Mutating a nanobody against a Devosia DUF2190 family protein

Target sequence: MKNFLSSGATITLTSAGAKASGTPYVAGDLVGIAGHSALTNEPVVLHLIGEFELPKKTAEAWAIGATLYWDPATSVCTTTAGELKKIGNASVAALAADTAGIVRLSN

Starting nanobody sequence: QVQLVESGGGLVQAGGSLRLSCAASGFTYHILTMAWYRQAPGKEREWVAAINRYGDTPKYADSVKGRFTISRDNAKNTVYLQMNSLKPEDTAVYYCYVRSRGPYWGQGTQVTVSA

Predicted starting complex, target first:
């Protein structure tokens, strides 16, 4: 294939601010996971594919396959869409008491 | 093979203390949440306390705040529940809960608080 560039599993952006490794980064309608820490105006590699353990909204239970949204104000994943960006789906169910869940990235 | 081994339950007088332990083994994926639930006779199982993967963010049900302390030792994959100022209404079977990729439950340990 002459038009293949990459798997698309990662992209690299210029970071708009300080970013900690392993945290979600919203770039338009894409939500990826920072592969390393980055300062403002540094390159940051975002993972767009895979399963990640991410913080879960307190007292929220997830069924397997539930659509999840990233809330940057509270730094948790939630099933409540509102105006939040989709980050993926729960690849495993989570109980209300769980502090984190397993998210398969999907936009 | 996944195993959860609970210990530390028993009979204690009101105002007393107990420390529950749950040792987890056989997990192929690392452990995320460790928690305690309890179930009194004729009631639904209820959450008591939970602690995150790093052991630095405990959470408690309102009924036990200030009396119970959850902690974990990640070198031993063991979660603890220090129960102080016990009341008769704390009488229940206490269940260890461990979240890895999926949920895992212990067999339960009886705690009985006499007046």
């Amino acid at each position: 294939m002459k038009n293949f560039l990459s798997s698309g599993a990662t992209i690299t952006l210029t970071s708009a601010g300080a970013k900690a490794s392993g945290t979600p980064y919203v770039a338009g309608d894409l939500v990826g996971i920072a592969g390393h820490s980055a300062l403002t105006n540094e390159p940051v590699v975002l993972h767009l594919i895979g399963e990640f353990e991410l913080p879960k909204k307190t007292a929220e239970a997830w069924a397997i396959g539930a659509t999840l949204y990233w809330d940057p104000a509270t730094s948790v994943c939630t099933t409540t869409a509102g105006e939040l960006k989709k980050i993926g789906n729960a690849s495993v169910a989570a109980l209300a008491a769980d502090t984190a869940g397993i998210v398969r990235l999907s936009n | 093979q996944v195993q959860l081994v609970e210990s530390g339950g028993g009979l204690v007088q009101a105002g007393g203390s107990l420390r529950l332990s749950c040792a987890a083994s056989g997990f192929t994926y690392h452990i995320l949440t460790m928690a305690w639930y309890r179930q009194a006779p004729g009631k639904e199982r209820e959450w008591v306390a939970a602690i995150n993967r790093y052991g630095d963010t405990p959470k408690y049900a309102d009924s036990v705040k200030g009396r119970f302390t959850i902690s974990r030792d990640n070198a031993k994959n063991t979660v603890y529940l220090q129960m102080n100022s016990l009341k008769p209404e704390d009488t229940a079977v206490y269940y260890c809960y461990v979240r890895s990729r999926g949920p895992y439950w212990g067999q339960g340990t009886q705690v009985t608080v006499s007046a």

The site spans the target's strand residues E51, E53 and A100 to I102, and its loop residues T58, V92 to L95 and A97 to T99. It mixes acidic side chains with small polar and hydrophobic ones.

All structures and outcomes here are computed, not measured. Each trial makes a mutation in the template, meaning the best nanobody so far. Residues are numbered sequentially along each chain, not by an antibody scheme.

1. Problem: I'm planning to introduce L32Y. What happens to binding? Solution: Binding is predicted to decrease. In CDR1, L32 rests against the target's E53, whereas the tyrosine variant cannot be placed on the target with confidence. The larger ring may be hard to accommodate here. The template keeps leucine.

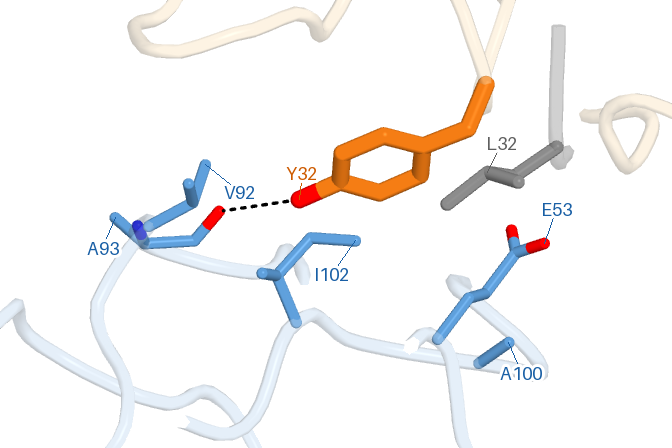
L32Y beside target residues E53, V92, A100 and I102, with the old side chain in gray, the new one in orange and the target's residues in blue. These views use one predicted model apiece and draw its polar contacts as dashes; the text goes by what most predictions agree on, which may be fewer bonds.

2. Problem: I need a binder at least as good as the template. Does K59H clear that bar? Solution: Yes, the prediction puts it far ahead. K59 in CDR2 only grazes the target's T58, while histidine lies against that threonine and hydrogen-bonds to it. The binder's L32 backbone also gains a hydrogen bond to the target's T99. A compact polar ring seems to suit T58 better than a long, flexible lysine. K59H enters the template.

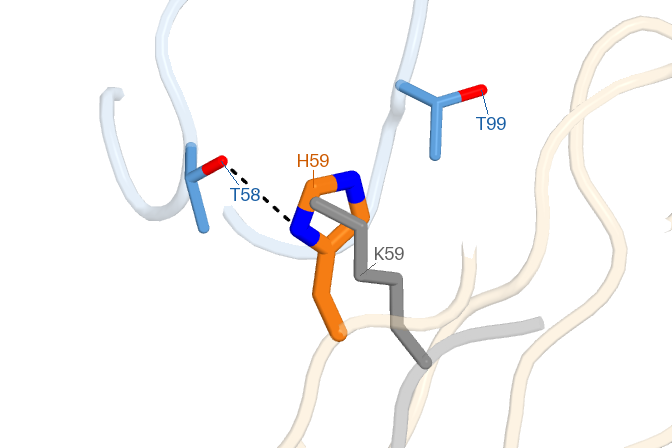
K59H with target residues T58 and T99.

3. Problem: True or false: R99L would cost the binder some of its binding. Solution: True, and the predicted loss is large. R99 in CDR3 lies against the target's D98, forms a salt bridge with it and hydrogen-bonds to the backbone of target A93. The leucine variant has no reliable binding pose, perhaps because its side chain is shorter and cannot donate a hydrogen bond. R99 stays.

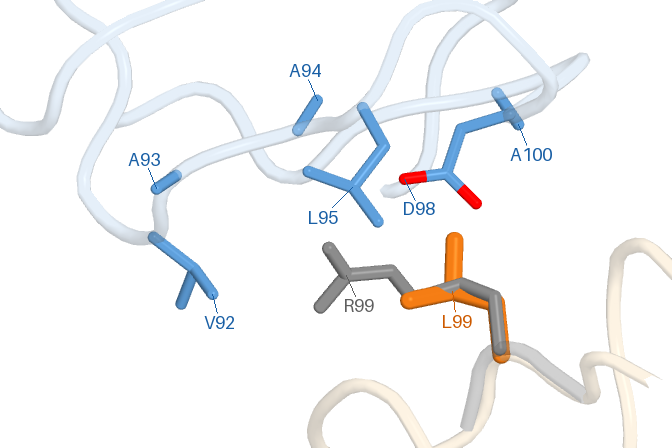
R99L laid onto the template's pose, with target residues A93, A94 and D98.

4. Problem: How does the P103Q variant compare with the template in affinity? Solution: It is predicted to fall short. P103 in CDR3 has no lasting contact with the target. Glutamine hydrogen-bonds to the backbone of target A93 and leans on target L95, but the binder's R101 loses touch with target V92. The new contacts may come at a cost to the rest of the loop. The mutation is set aside.

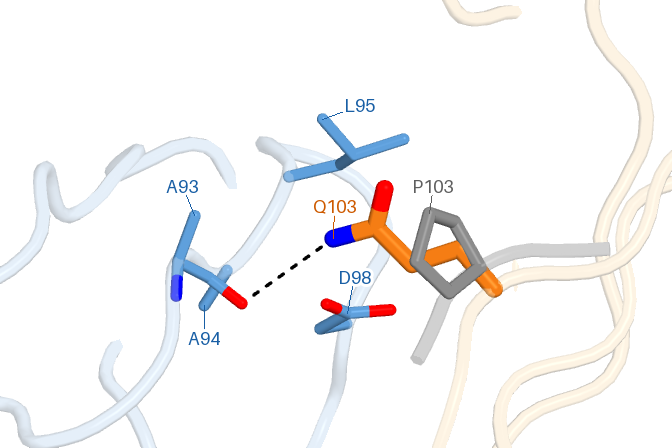
P103Q with target residues A93, A94, L95 and D98.

5. Problem: Does N52A make this a better binder? Solution: No, it is predicted to make a much worse one. N52 in CDR2 sits against the target's T99, and with alanine the model finds no convincing complex. A lone methyl group probably leaves too little side chain to fit against the threonine. N52 is retained.

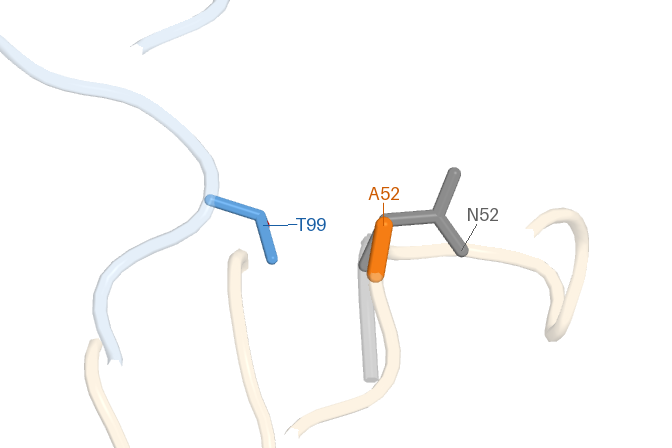
N52A with target residue T99.

6. Problem: Does R101N compromise recognition of the target? Solution: Yes, severely, according to the prediction. R101 in CDR3 forms a salt bridge with the target's E51 and lies across its V92 and I102. The asparagine variant yields no dependable pose. Being short and neutral, asparagine is unlikely to replace either the charge pairing or the hydrophobic contact of arginine's stem. The template keeps R101.

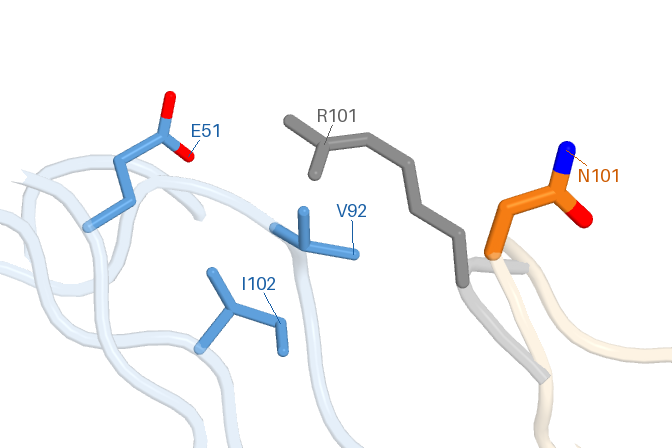
R101N with target residues E51, V92 and I102.

7. Problem: Suppose I introduce H59F. What happens to binding? Solution: Predicted binding decreases. Phenylalanine at this CDR2 position touches the target's T58 and T99 but cannot reproduce histidine's hydrogen bond to T58. The bond from the binder's L32 backbone to target T99 also disappears. Together with the lysine result, this suggests that the position benefits from a ring with a well-placed polar atom. H59 stays.

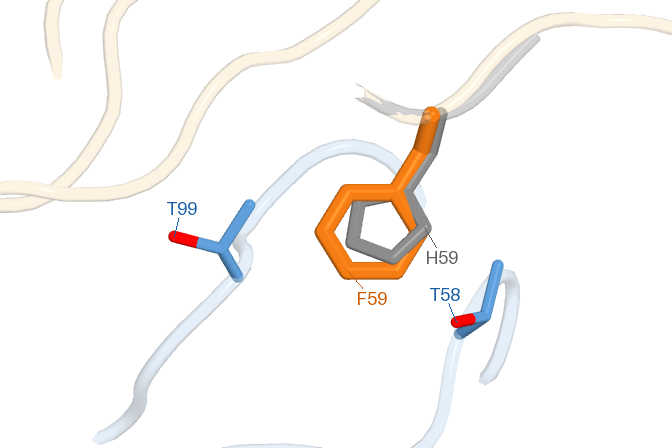
H59F with target residues T58 and T99.

8. Problem: I need to match or beat the template. Does Y97F manage that? Solution: No, it is predicted to fall far short. The binder's Y97, in CDR3, packs against the target's L95 and D98 and hydrogen-bonds to D98. With phenylalanine, the binding pose becomes uncertain. Only the hydroxyl has been removed, which points to its bond with the aspartate as an important anchor. Y97 is kept.

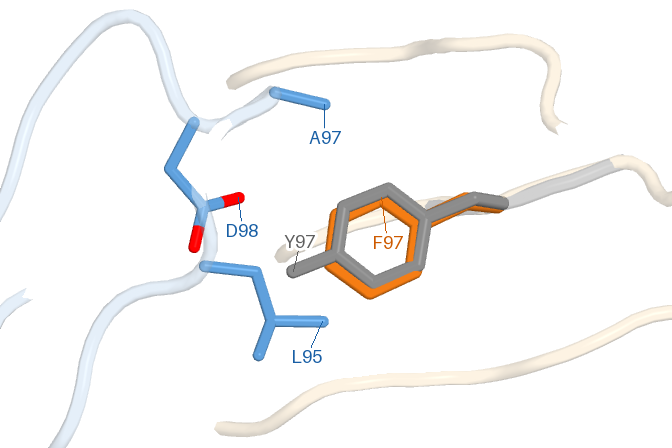
Y97F laid onto the template's pose, with target residues L95, A97 and D98.

9. Problem: True or false: R53H would weaken binding. Solution: True, a large loss is predicted. The binder's R53, in CDR2, forms a salt bridge with the target's E53, and the histidine variant has no trustworthy pose. Histidine is shorter and mostly uncharged at neutral pH, so it is probably a poor partner for the glutamate. Arginine remains.

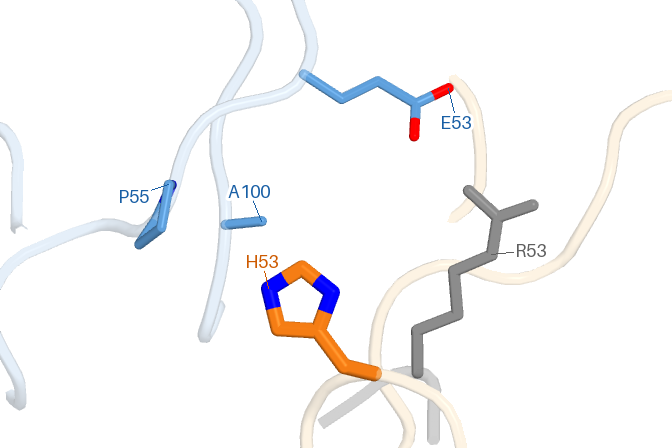
R53H laid onto the template's pose, with target residues E53, P55 and A100.

10. Problem: Could you tell me how Y97L compares with the template in affinity? Solution: Its predicted affinity is far lower. Leucine removes both the CDR3 ring that meets the target's L95 and D98 and the hydroxyl that bonds to D98, and no credible pose emerges. As with phenylalanine, hydrophobic character alone appears insufficient. The template holds on to Y97.

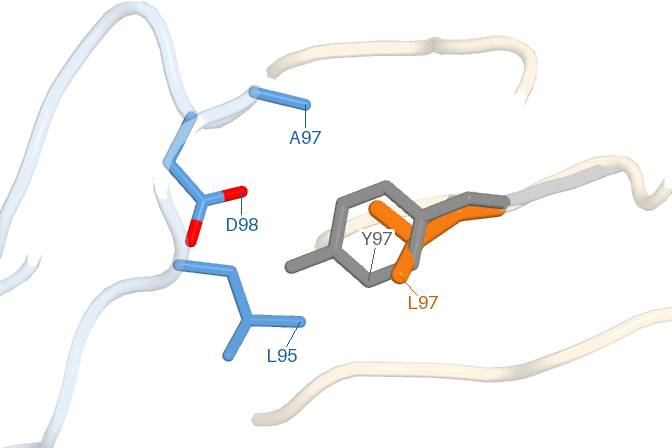
Y97L laid onto the template's pose, with target residues L95, A97 and D98.

11. Problem: Does R99K improve the binder? Solution: No, it is predicted to be much worse. Lysine preserves arginine's salt bridge and packing with target D98, along with the hydrogen bond to the backbone of target A93. The losses lie elsewhere: the binder's Y29 and L32 lose their hydrogen bonds to target E53 and T99, respectively, and its R101 leaves target I102. Positive charge at binder position 99 seems not to be enough, and side-chain shape may influence how the whole nanobody sits. R99K is dropped.

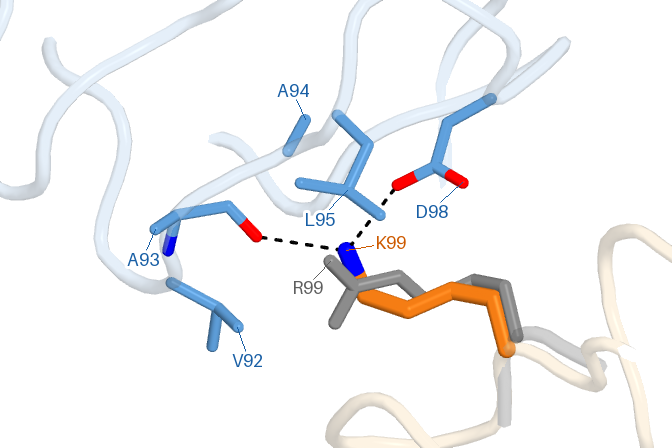
R99K with target residues A93, A94 and D98.

12. Problem: Does A35S impair recognition of the target? Solution: Yes, predicted recognition suffers greatly. A35 in CDR1 only brushes the target's A97, yet the serine variant has no well-defined pose. So slight a contact does not explain the result, though a hydroxyl may be unwelcome in a small nonpolar space. A35 stays.

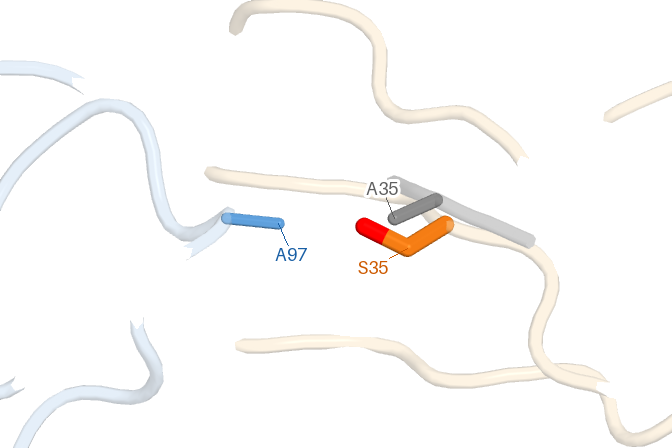
A35S with target residue A97.

13. Problem: I'm considering R53N. What happens to binding? Solution: Binding is predicted to drop sharply. Neutral asparagine cannot maintain the salt bridge from CDR2 to the target's E53, and the model settles on no reliable complex. Like histidine, it lacks arginine's length and steady positive charge, either of which may be needed. The template keeps R53.

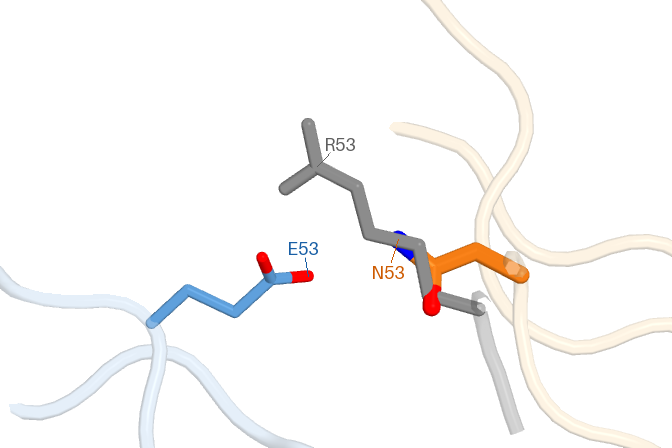
R53N with target residue E53.

14. Problem: I want a binder no weaker than the template. Does T33S qualify? Solution: No, it misses by a wide predicted margin. T33 in CDR1 rests on the target's D98 and hydrogen-bonds to both the side chain and the backbone of its T99. Serine retains a hydroxyl, but the variant cannot be positioned confidently. Threonine's methyl probably supplies packing and holds the hydroxyl in a useful orientation. T33 remains.

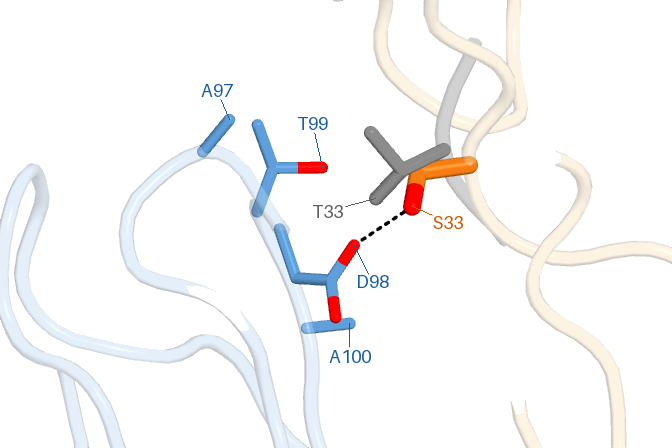
T33S with target residues A97, D98, T99 and A100.

15. Problem: True or false: N52S would sacrifice some binding. Solution: True, much of the predicted binding is lost. Serine in CDR2 still touches the target's T99, as asparagine does, while the binder's R101 loses contact with target I102. These changes hardly account for so large a drop. Since alanine also fares badly, asparagine's size or amide group may matter. N52 stays.

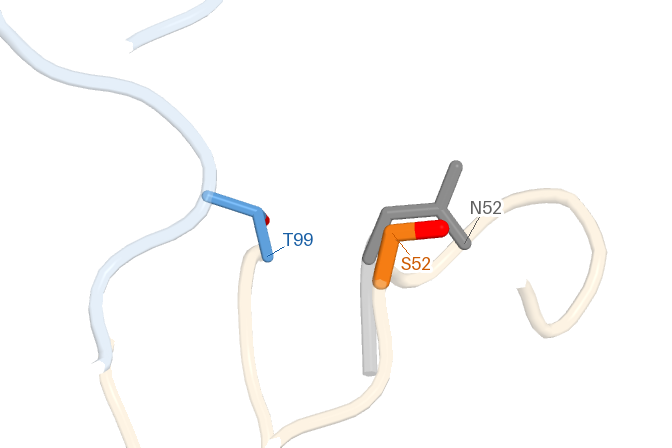
N52S with target residue T99.

16. Problem: How does the affinity of Y29F stand against the template's? Solution: It is predicted to be far lower. In this template, Y29 in CDR1 lies against the target's E53 and hydrogen-bonds to it. Phenylalanine lacks the hydroxyl, and the variant's pose is uncertain. A wholly nonpolar ring may be a poor neighbour for the glutamate. Y29 is retained.

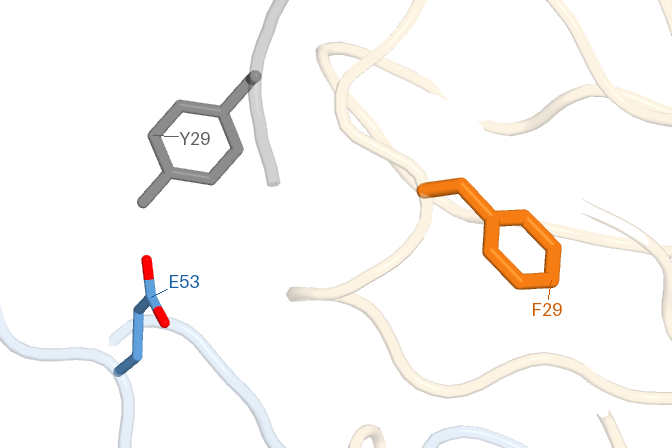
Y29F laid onto the template's pose, with target residue E53.

17. Problem: Does R99Y make this a better binder? Solution: Yes, the prediction says it does. Tyrosine in CDR3 gives up the salt bridge to target D98 but still packs against that residue, keeps the hydrogen bond to the backbone of target A93, and adds packing on target A93 and A94. Elsewhere, the binder's L32 gains contact with target A100, its Y29 loses the bond to target E53, and its Y37 and A50 leave target A97. Given the leucine and lysine results, a broad, flat group that donates a hydrogen bond seems more valuable here than charge. R99Y joins K59H in the template.

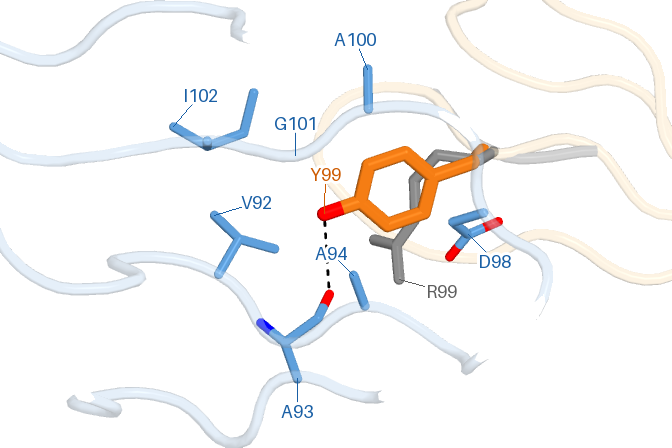
R99Y with target residues V92, A93, A94, D98 and A100.

18. Problem: Does P103Q compromise recognition in the present template? Solution: No, predicted recognition improves. Where proline has no stable contact, glutamine again bonds to the backbone of target A93 and rests on target L95. This time the binder's Y99 also gains contact with target V92, and its R101 with target I102. The template differs from that of trial 4 only by R99Y, so the tyrosine appears to let CDR3 accommodate the glutamine. P103Q is carried forward.

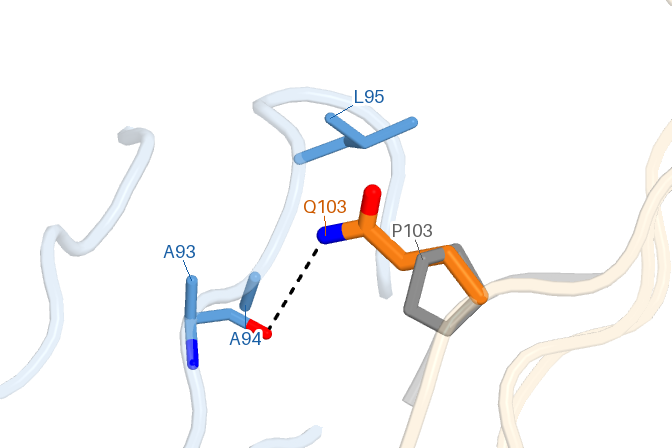
P103Q with target residues A93, A94 and L95.

19. Problem: I'm planning to introduce A50V. What happens to binding? Solution: Predicted binding stays about the same. A50 in CDR2 makes only glancing contact with the target's A97, and valine merely skims target A97 and T99. The extra bulk seems tolerated but adds no substantial packing. The template keeps alanine.

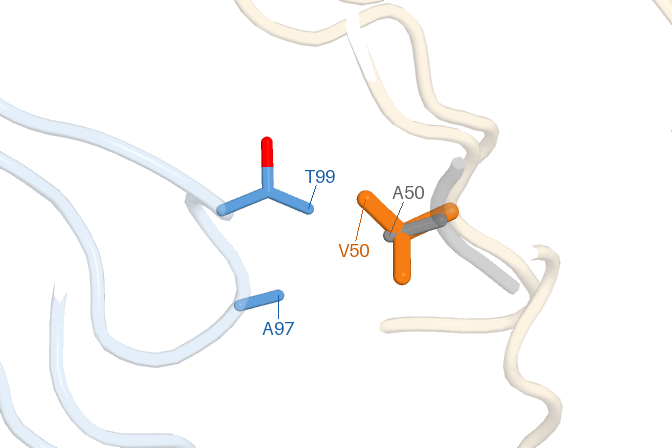
A50V with target residues A97 and T99.

The best design overall is K59H+R99Y+P103Q. It is predicted to bind far better than the starting nanobody, and its interface is modelled with confidence.

Final sequence: QVQLVESGGGLVQAGGSLRLSCAASGFTYHILTMAWYRQAPGKEREWVAAINRYGDTPHYADSVKGRFTISRDNAKNTVYLQMNSLKPEDTAVYYCYVYSRGQYWGQGTQVTVSA

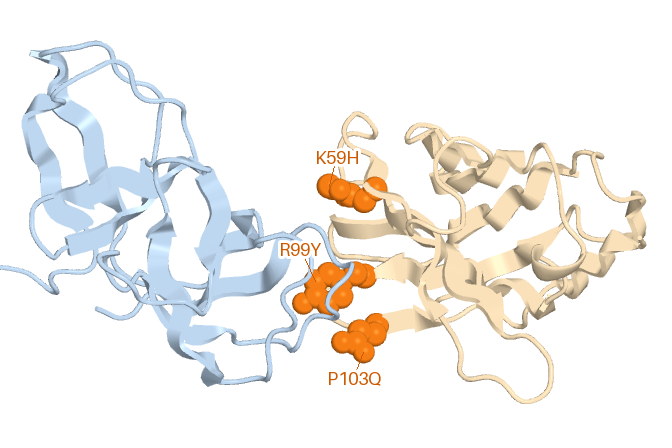
The final complex, with the target in pale blue, the binder in pale orange and the side chains that differ from the start as orange spheres.

What does this target want from a binder? The predictions favor arginine at binder positions 53 and 101, paired with the target's E53 and E51. Around the target's D98 and T99, they favor the binder's Y97 and T33, which combine packing with hydrogen bonds, and the amide side chain of N52. Along the target's V92 to L95 stretch, they favor tyrosine at binder position 99 and, in its company, glutamine at 103, both bonding to the backbone of target A93.

Histidine is the preferred residue of those tried at binder position 59, although its contact with target T58 does not feature in the final model. The binder's L32 covers target E53 and A100. Its H30, W47 and W105 meet target E53, A97 and L95, respectively, but these three are untested.

The predictions argue against removing the hydroxyl from the binder's Y29 or Y97, shrinking its T33 or N52, swapping its R53 or R101 for shorter neutral residues, or putting tyrosine at its position 32, serine at 35, or leucine or lysine at 99. They favor side chains whose shape fits and whose polar groups find partners, judged in the context of the neighbouring binder residues.